# Substitutions in a minibinder against a CheC-like protein

The target was a CheC-like protein domain-containing protein from a Deltaproteobacteria bacterium.

Target sequence: MTTSEELFAAFGRMREIAQISAASAASAISAILGSDLHAHEPRVRAATVEEMGAGATGVIFEMEGAVQGLIALFLPPKGAESVIDLLCPGVDPNSLMAHSVLREVGNIVASRAMSSVADHLGDRITISVPILVGDSVDDAFGSLLFERRKGSAGIASEIDLCEPNGARRALLVIAPDVI

Starting binder sequence: RREVRRELKKVLRREFDDVEDEFEDFLESVERAIAAAAGASGAQGELYERLGRLLKEAISDYKEFREEVLR

Backbone model:
């Protein structure tokens, strides 16, 4: 049973982790895409990727160490194809090469985000090998959260990574095992 | 002296209100997820049911506290 004070504290920790990671994530994905992307203010919500839409792609990692839980980079519909067209022109978006590129994009962004958090906390955070999901991303993410032994409870910080005009190019989601 | 303290209290309340608004948006998202679990299947439904079991009393407790403070 969780008190309201414990709930507010968990909210605060999740918000803080997301705030620390946001600029590094935006910088990393901007460098990869050659774009000027900004991180919007984090939202702490019941975890969902439903807002990404059908056809979204996800690259999901487990975090261990000073922060435990899941971190994921989601690309909106057609976002994966757009990234592949940019980085690997002419490559089939469904090819093994395209999947490897998407995993690496996710890994760079997640690693940079968690490196900033680790520096702030003064302790190590490691991330797993990536899990690439190309369909039913909400079900896949929900399943991984539900399987978390420490009871992630399905709460996450969400960070929109957007162009200056407001168009979202990616969503970073951080779901620590805080509850 | 009272007016200065009143203005300082307004500034501090504004800072708490911003964080409190974000916290209330968070609570609303959790309540929507719990309500959706009643008709949901699969992993998201099970996750939201777990969320409801853990947080329902805490959310209710917070709302009672807030109403007493704010009237």
């Amino acid at each position: 049973m969780t008190t309201s004070e414990e709930l507010f504290a968990a909210f605060g920790r999740m918000r803080e982790i997301a705030q620390i990671s946001a600029a590094s994530a935006a910088s990393a994905i901007s460098a990869i895409l050659g774009s000027d992307l900004h991180a919007h203010e984090p939202r702490v919500r019941a975890a969902t990727v439903e807002e990404m839409g059908a056809g979204a792609t996800g690259v999901i990692f487990e975090m261990e160490g000073a922060v435990q839980g899941l971190i994921a980079l989601f690309l909106p519909p057609k976002g994966a194809e757009s990234v592949i067209d940019l980085l690997c022109p002419g490559v089939d978006p469904n090819s093994l090469m395209a999947h490897s590129v998407l995993r690496e994009v996710g890994n760079i962004v997640a690693s940079r985000a968690m490196s900033s958090v680790a520096d702030h906390l003064g302790d190590r955070i490691t991330i797993s090998v990536p899990i690439l999901v190309g369909d039913s991303v909400d079900d896949a993410f929900g399943s991984l959260l539900f399987e978390r032994r420490k009871g992630s409870a399905g709460i996450a910080s969400e960070i929109d990574l957007c162009e200056p005009n407001g168009a979202r190019r990616a969503l970073l989601v951080i779901a620590p095992d805080v509850i | 002296r009272r007016e200065v303290r009143r203005e300082l209290k307004k500034v501090l309340r504004r800072e708490f209100d911003d964080v409190e608004d974000e916290f209330e948006d968070f609570l609303e998202s959790v309540e929507r997820a719990i309500a959706a679990a009643a008709g949901a299947s699969g992993a998201q439904g099970e996750l939201y049911e777990r969320l409801g079991r853990l947080l329902k009393e805490a959310i209710s407790d917070y709302k009672e506290f807030r109403e007493e403070v704010l009237r």

All structures and binding outcomes described here were computed, and none was measured experimentally.

## 1. Glu46Tyr and Tyr48Thr

In the binder's second helix, Glu46 lay against target Phe146, and Tyr48 hydrogen-bonded to the backbone of target Ala47. Substituting Glu46Tyr and Tyr48Thr gave a predicted loss, and the starting sequence remained the parent. No reliable pose emerged. Threonine may have been too short to reach the backbone that tyrosine had bonded.

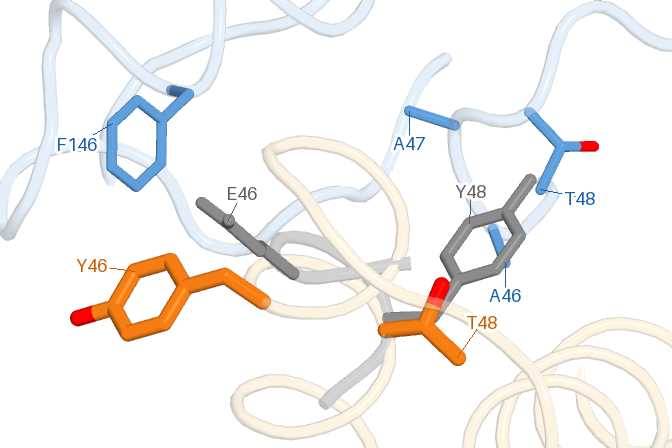
Glu46Tyr and Tyr48Thr near target Ala47 and Phe146, with old side chains gray, new ones orange and target residues blue. These views use one predicted model apiece and draw its polar contacts as dashes; only those that persist from model to model count as bonds in the text.

## 2. Asp25Gly and Glu46Arg

Asp25Gly altered a first-helix residue that grazed target Arg45, while Glu46Arg reversed the charge beside target Phe146. Predicted binding was stronger, and this design became the parent sequence. Both contacts persisted, and binder Arg50 gained a hydrogen bond to the backbone of target Leu145. Arginine can interact favorably with aromatic rings, although neither substitution was isolated.

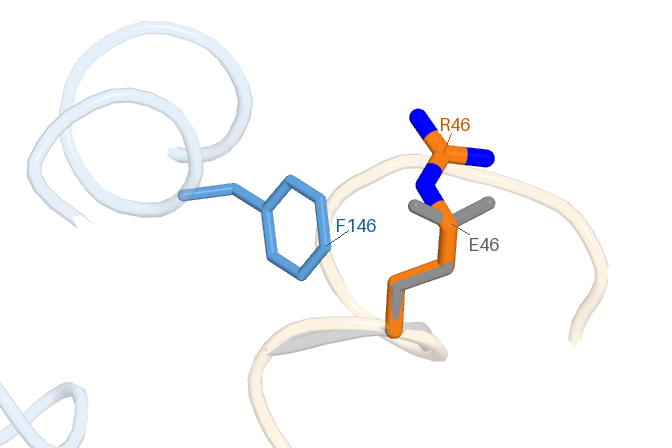
Glu46Arg beside target Phe146.

## 3. Tyr48Asn and Ala58Ser

Tyr48Asn replaced the binder residue bonded to target Ala47, and Ala58Ser added a hydroxyl against target Thr3. The result was a predicted loss, so neither was retained. Ser58 formed hydrogen bonds with target Thr2 and Ser4, but Asn48 made no persistent contact. As with threonine, a shorter residue at position 48 probably lacked the necessary reach.

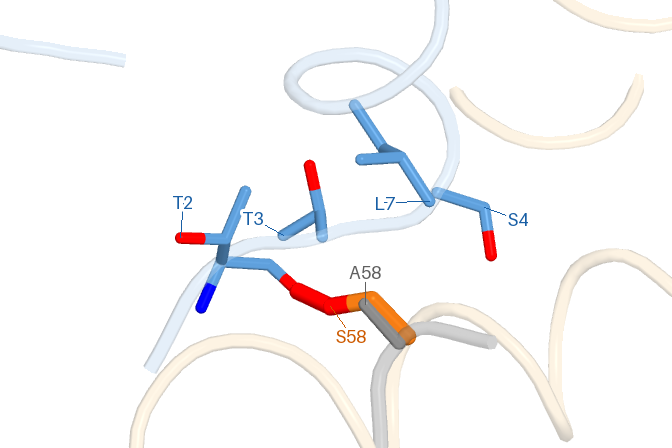
Ala58Ser with target Thr2, Thr3, Ser4 and Leu7.

## 4. Phe26Ile and Arg46Leu

Binder Phe26 nestled among target Leu7, Phe11, Val44, Arg45 and Ile155, and Arg46 rested on target Phe146. With Phe26Ile and Arg46Leu, predicted binding was weaker, and the parent sequence stood. The binder shifted, Ile26 reached only Phe11 and Val44, and Leu46 lost steady contact. Isoleucine apparently filled this largely hydrophobic site less completely than the ring.

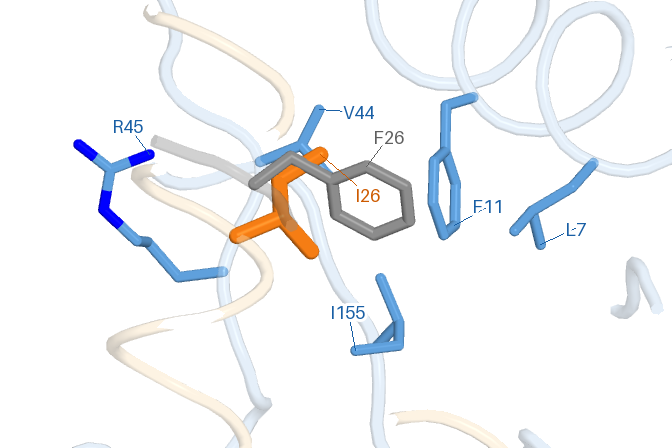
Phe26Ile among target Leu7, Phe11, Val44, Arg45 and Ile155.

## 5. Glu22Gln, Phe26Leu and Gln44Glu

Glu22Gln neutralized the binder's salt-bridge partner for target Arg15, Phe26Leu replaced the ring beside target Phe11, and Gln44Glu charged a residue that brushed target Asp138. A large predicted loss followed, and the design was discarded. The complex could not be modelled with confidence. A broken ion pair, poorer packing and repulsion between acids were all plausible causes.

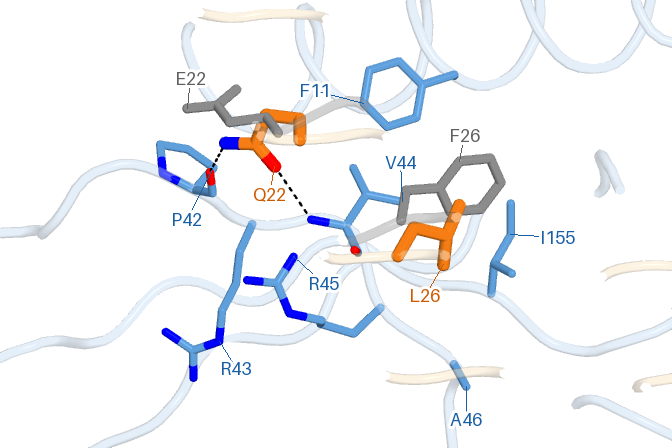
Phe26Leu and Glu22Gln near target Phe11, Val44, Arg45 and Ile155.

## 6. Phe26Tyr and Leu54Arg

Phe26Tyr added a hydroxyl to the same ring, and Leu54Arg placed a charge where the binder met target Ala153. Predicted binding was much weaker, leaving the parent sequence unchanged. No dependable pose was found. Either substitution may have forced a polar group into nonpolar surroundings.

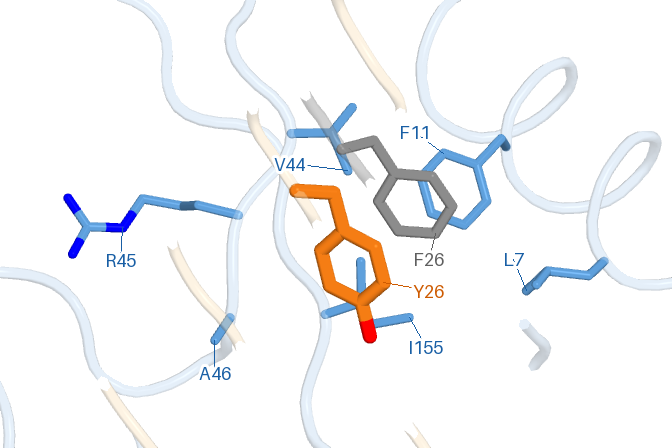
Phe26Tyr with target Leu7, Phe11, Val44 and Ile155.

## 7. Phe23Tyr and Tyr62Phe

Binder Phe23 packed against Phe8 and Phe11 of a target helix, whereas Tyr62 only skimmed target Ser4. Phe23Tyr with Tyr62Phe produced a large predicted loss and was set aside. The binder's placement became uncertain. Since Tyr62 made so little contact, the new hydroxyl at position 23 seemed the likelier cause.

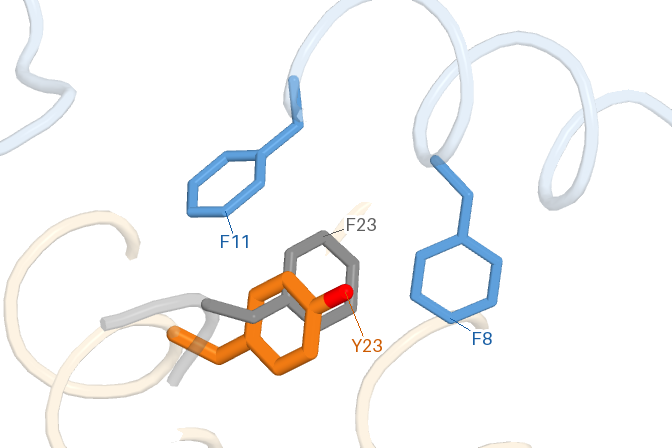
Phe23Tyr beside target Phe8 and Phe11.

## 8. Phe23Trp and Phe26Trp

Phe23Trp and Phe26Trp enlarged both binder rings that met target Phe11. The predicted loss was large, and neither substitution was kept. Without a credible pose, the cause could only be inferred, but the bulkier indoles may have overfilled a surface that suited phenylalanine.

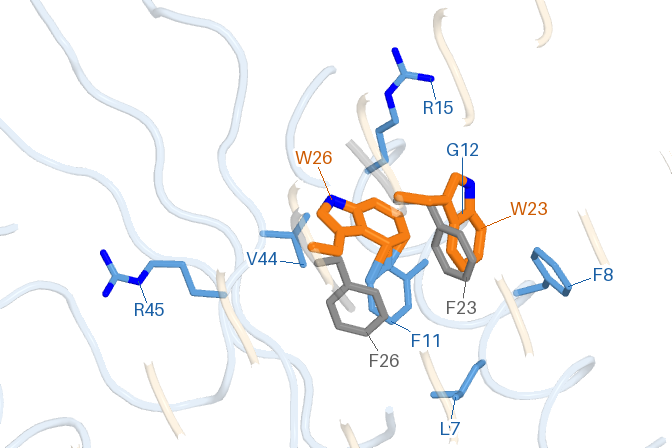
Phe26Trp and Phe23Trp near target Leu7, Phe8, Phe11 and Val44.

## 9. Leu8Asn and Arg50Glu

Leu8Asn changed a binder residue with no lasting target contact. Arg50Glu replaced one that lay on target Phe146 and hydrogen-bonded to the backbone at Leu145 and Phe146. Predicted binding became far weaker, and the parent sequence was retained. No pose was well supported. Glutamate cannot donate hydrogen bonds to backbone carbonyls, and asparagine might also have destabilized the binder's first helix.

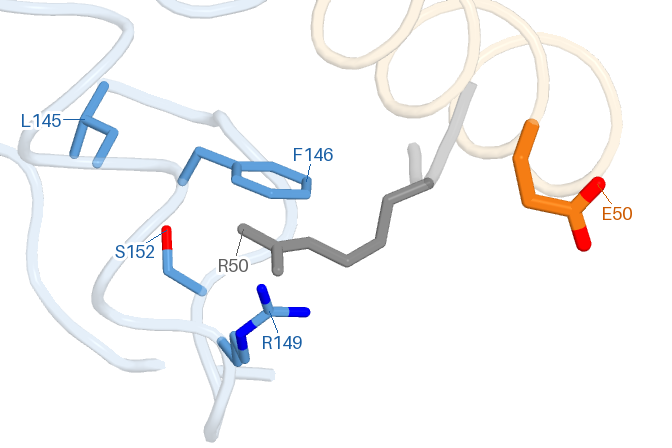
Arg50Glu, superposed on the parent pose, near target Leu145, Phe146 and Arg149.

## 10. Arg46Ile, Ala58Tyr and Ile59Phe

Binder Arg46 contacted target Phe146, Ala58 sat against Thr3, and Ile59 lightly touched Leu7. Combining Arg46Ile, Ala58Tyr and Ile59Phe brought a large predicted loss, and all were dropped. The binding arrangement was unresolved. The adjacent new rings may have crowded the target's N-terminal segment.

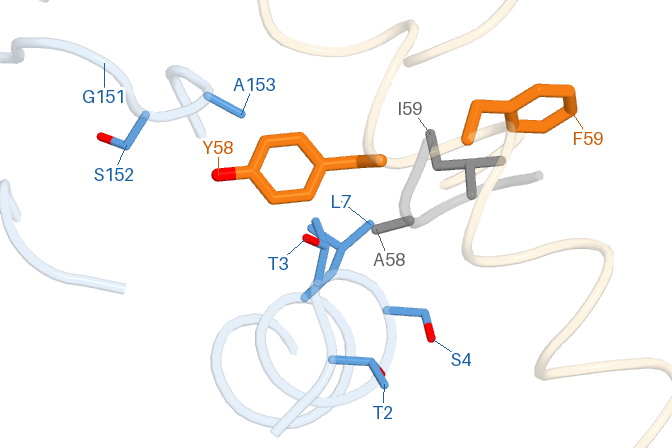
Ala58Tyr and Ile59Phe near target Thr2, Thr3, Ser4 and Leu7.

## 11. Val19Thr, Leu55Ala and Asp61Lys

Binder Val19 touched target Phe8, Leu55 packed against Leu7, Ile155 and Ile179, and Asp61 had no stable contact in the parent sequence. Val19Thr, Leu55Ala and Asp61Lys together yielded a predicted gain and were carried forward.

Thr19 stayed on Phe8 and Ala55 only grazed Leu7, while Lys61 hydrogen-bonded to target Ser4 and formed a salt bridge with Glu5. The binder shifted, so that Gln44 met target Phe146 as Arg46 left it, and Tyr48 bonded to the backbone of target Gly154. The new ion pair probably helped, and the smaller alanine may have permitted the movement, but their effects were not separated.

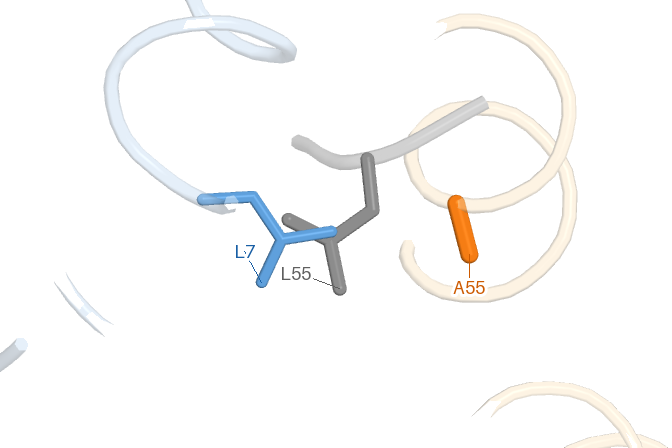
Leu55Ala beside target Leu7, with the earlier binder superposed on this design's pose.

## 12. Glu22Asp, Gln44Leu and Tyr62Ser

Binder Glu22 paired with target Arg15, while Gln44 and Tyr62 now rested on target Phe146 and Phe8, respectively. After Glu22Asp, Gln44Leu and Tyr62Ser, predicted binding was much weaker, and the parent sequence stayed in place. No convincing pose remained. Aspartate may have been too short for the salt bridge, and serine could not supply aromatic packing.

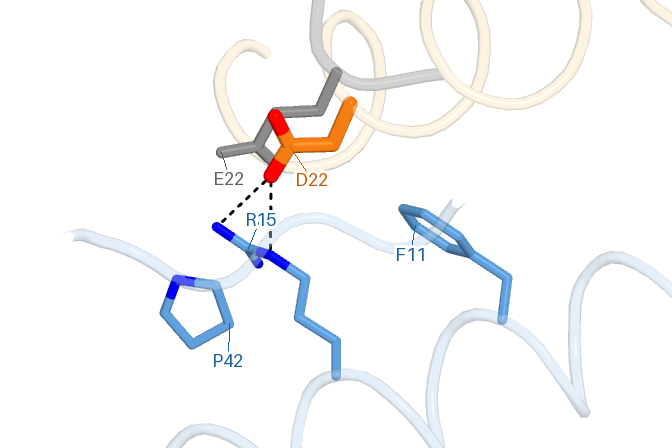
Glu22Asp near target Phe11, Arg15 and Pro42.

## 13. Ala37Phe and Leu47Asn

Ala37Phe changed a first-helix position without steady target contact, and Leu47Asn made a polar substitution against target Phe146 and Ala153. There was a predicted gain, making this the new parent sequence. Asn47 still lay on Phe146 and now hydrogen-bonded to the backbone of Ala153, and binder Arg32 reached target Glu50. The amide plausibly suited the loop's available backbone. Phe37 made no lasting contact, though an indirect contribution remained possible.

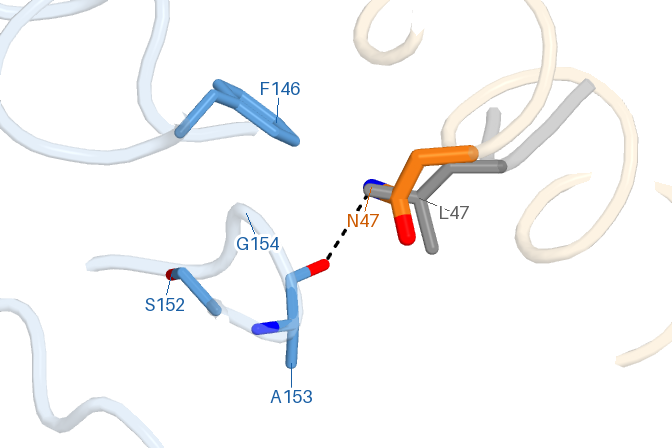
Leu47Asn with target Phe146, Ser152, Ala153 and Gly154.

## 14. Asn47Lys and Lys61Arg

Asn47Lys lengthened the binder residue bonded to target Ala153, and Lys61Arg exchanged the base that engaged target Ser4 and Glu5. The design showed a large predicted loss and was not adopted. Its pose was indeterminate. Because arginine preserved the charge at position 61, losing the compact amide at 47 seemed the more probable explanation.

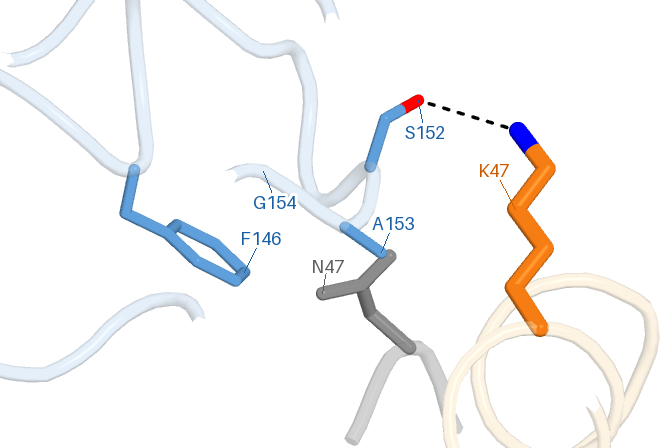
Asn47Lys near target Phe146, Ala153 and Gly154.

## 15. Gly25Lys and Phe26Lys

Binder Gly25 lay at the fringe of target Arg45, and Phe26 still occupied the site around target Phe11 and Ile155. Gly25Lys and Phe26Lys made predicted binding far weaker, so the parent sequence was kept. No trustworthy pose was obtained. Lysine at 26 probably put a charge among hydrophobic side chains, and both lysines may have been repelled by Arg45.

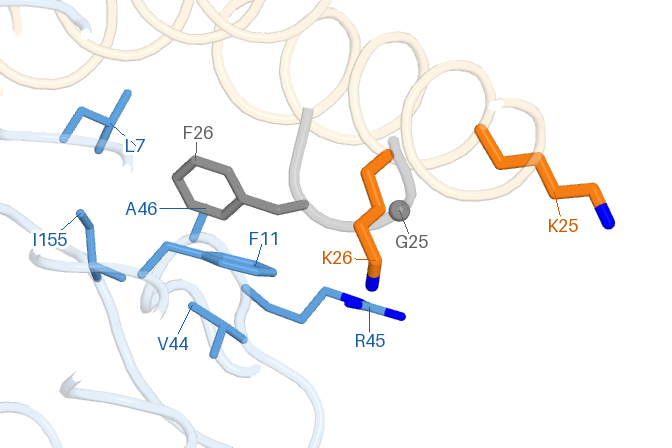
Phe26Lys and Gly25Lys, superposed on the parent pose, near target Phe11, Arg45 and Ile155.

## The resulting binder and the target's preferences

Design 13 was the best overall, with a confidently modelled interface and much stronger predicted binding than the starting sequence. It carried Val19Thr, Asp25Gly, Ala37Phe, Glu46Arg, Leu47Asn, Leu55Ala and Asp61Lys.

Final binder sequence: RREVRRELKKVLRREFDDTEDEFEGFLESVERAIAAFAGASGAQGRNYERLGRLAKEAISKYKEFREEVLR

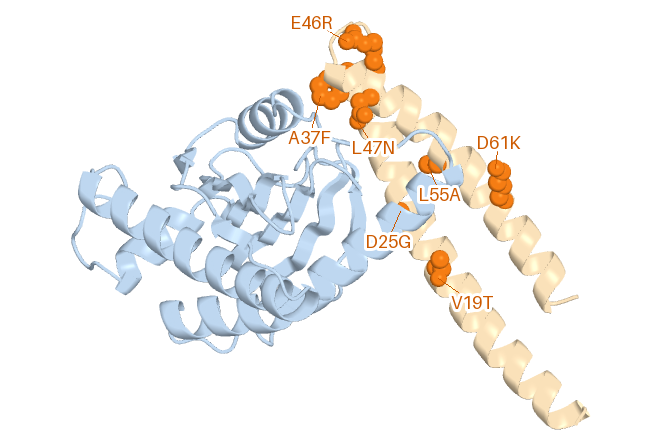
The whole final complex, with the target pale blue, the binder pale orange and side chains differing from the start as orange spheres.

Since substitutions were always made in combination, preferences at single positions remained inferences. The predictions favored phenylalanine at binder positions 23 and 26, covering the hydrophobic surface formed by target Leu7, Phe8, Phe11, Val44 and Ile155. Binder Leu51 and Tyr62 extended this packing.

Around that core, they favored polar side chains able to reach the target backbone: Ser29 to Ala46, Gln44 to Gly142, Asn47 to Ala153, and Tyr48 to Ala47 and Gly154. Complementary charges occupied the edges, where binder Lys61 paired with target Glu5 and binder Arg32 with target Glu50.

The predictions argued against enlarging or hydroxylating either core phenylalanine, placing an aliphatic or charged residue at 26, or shortening Tyr48. Designs that replaced Glu22, put an acid at 50 or lysine at 47, or added rings at 58 and 59 also had weaker predicted binding.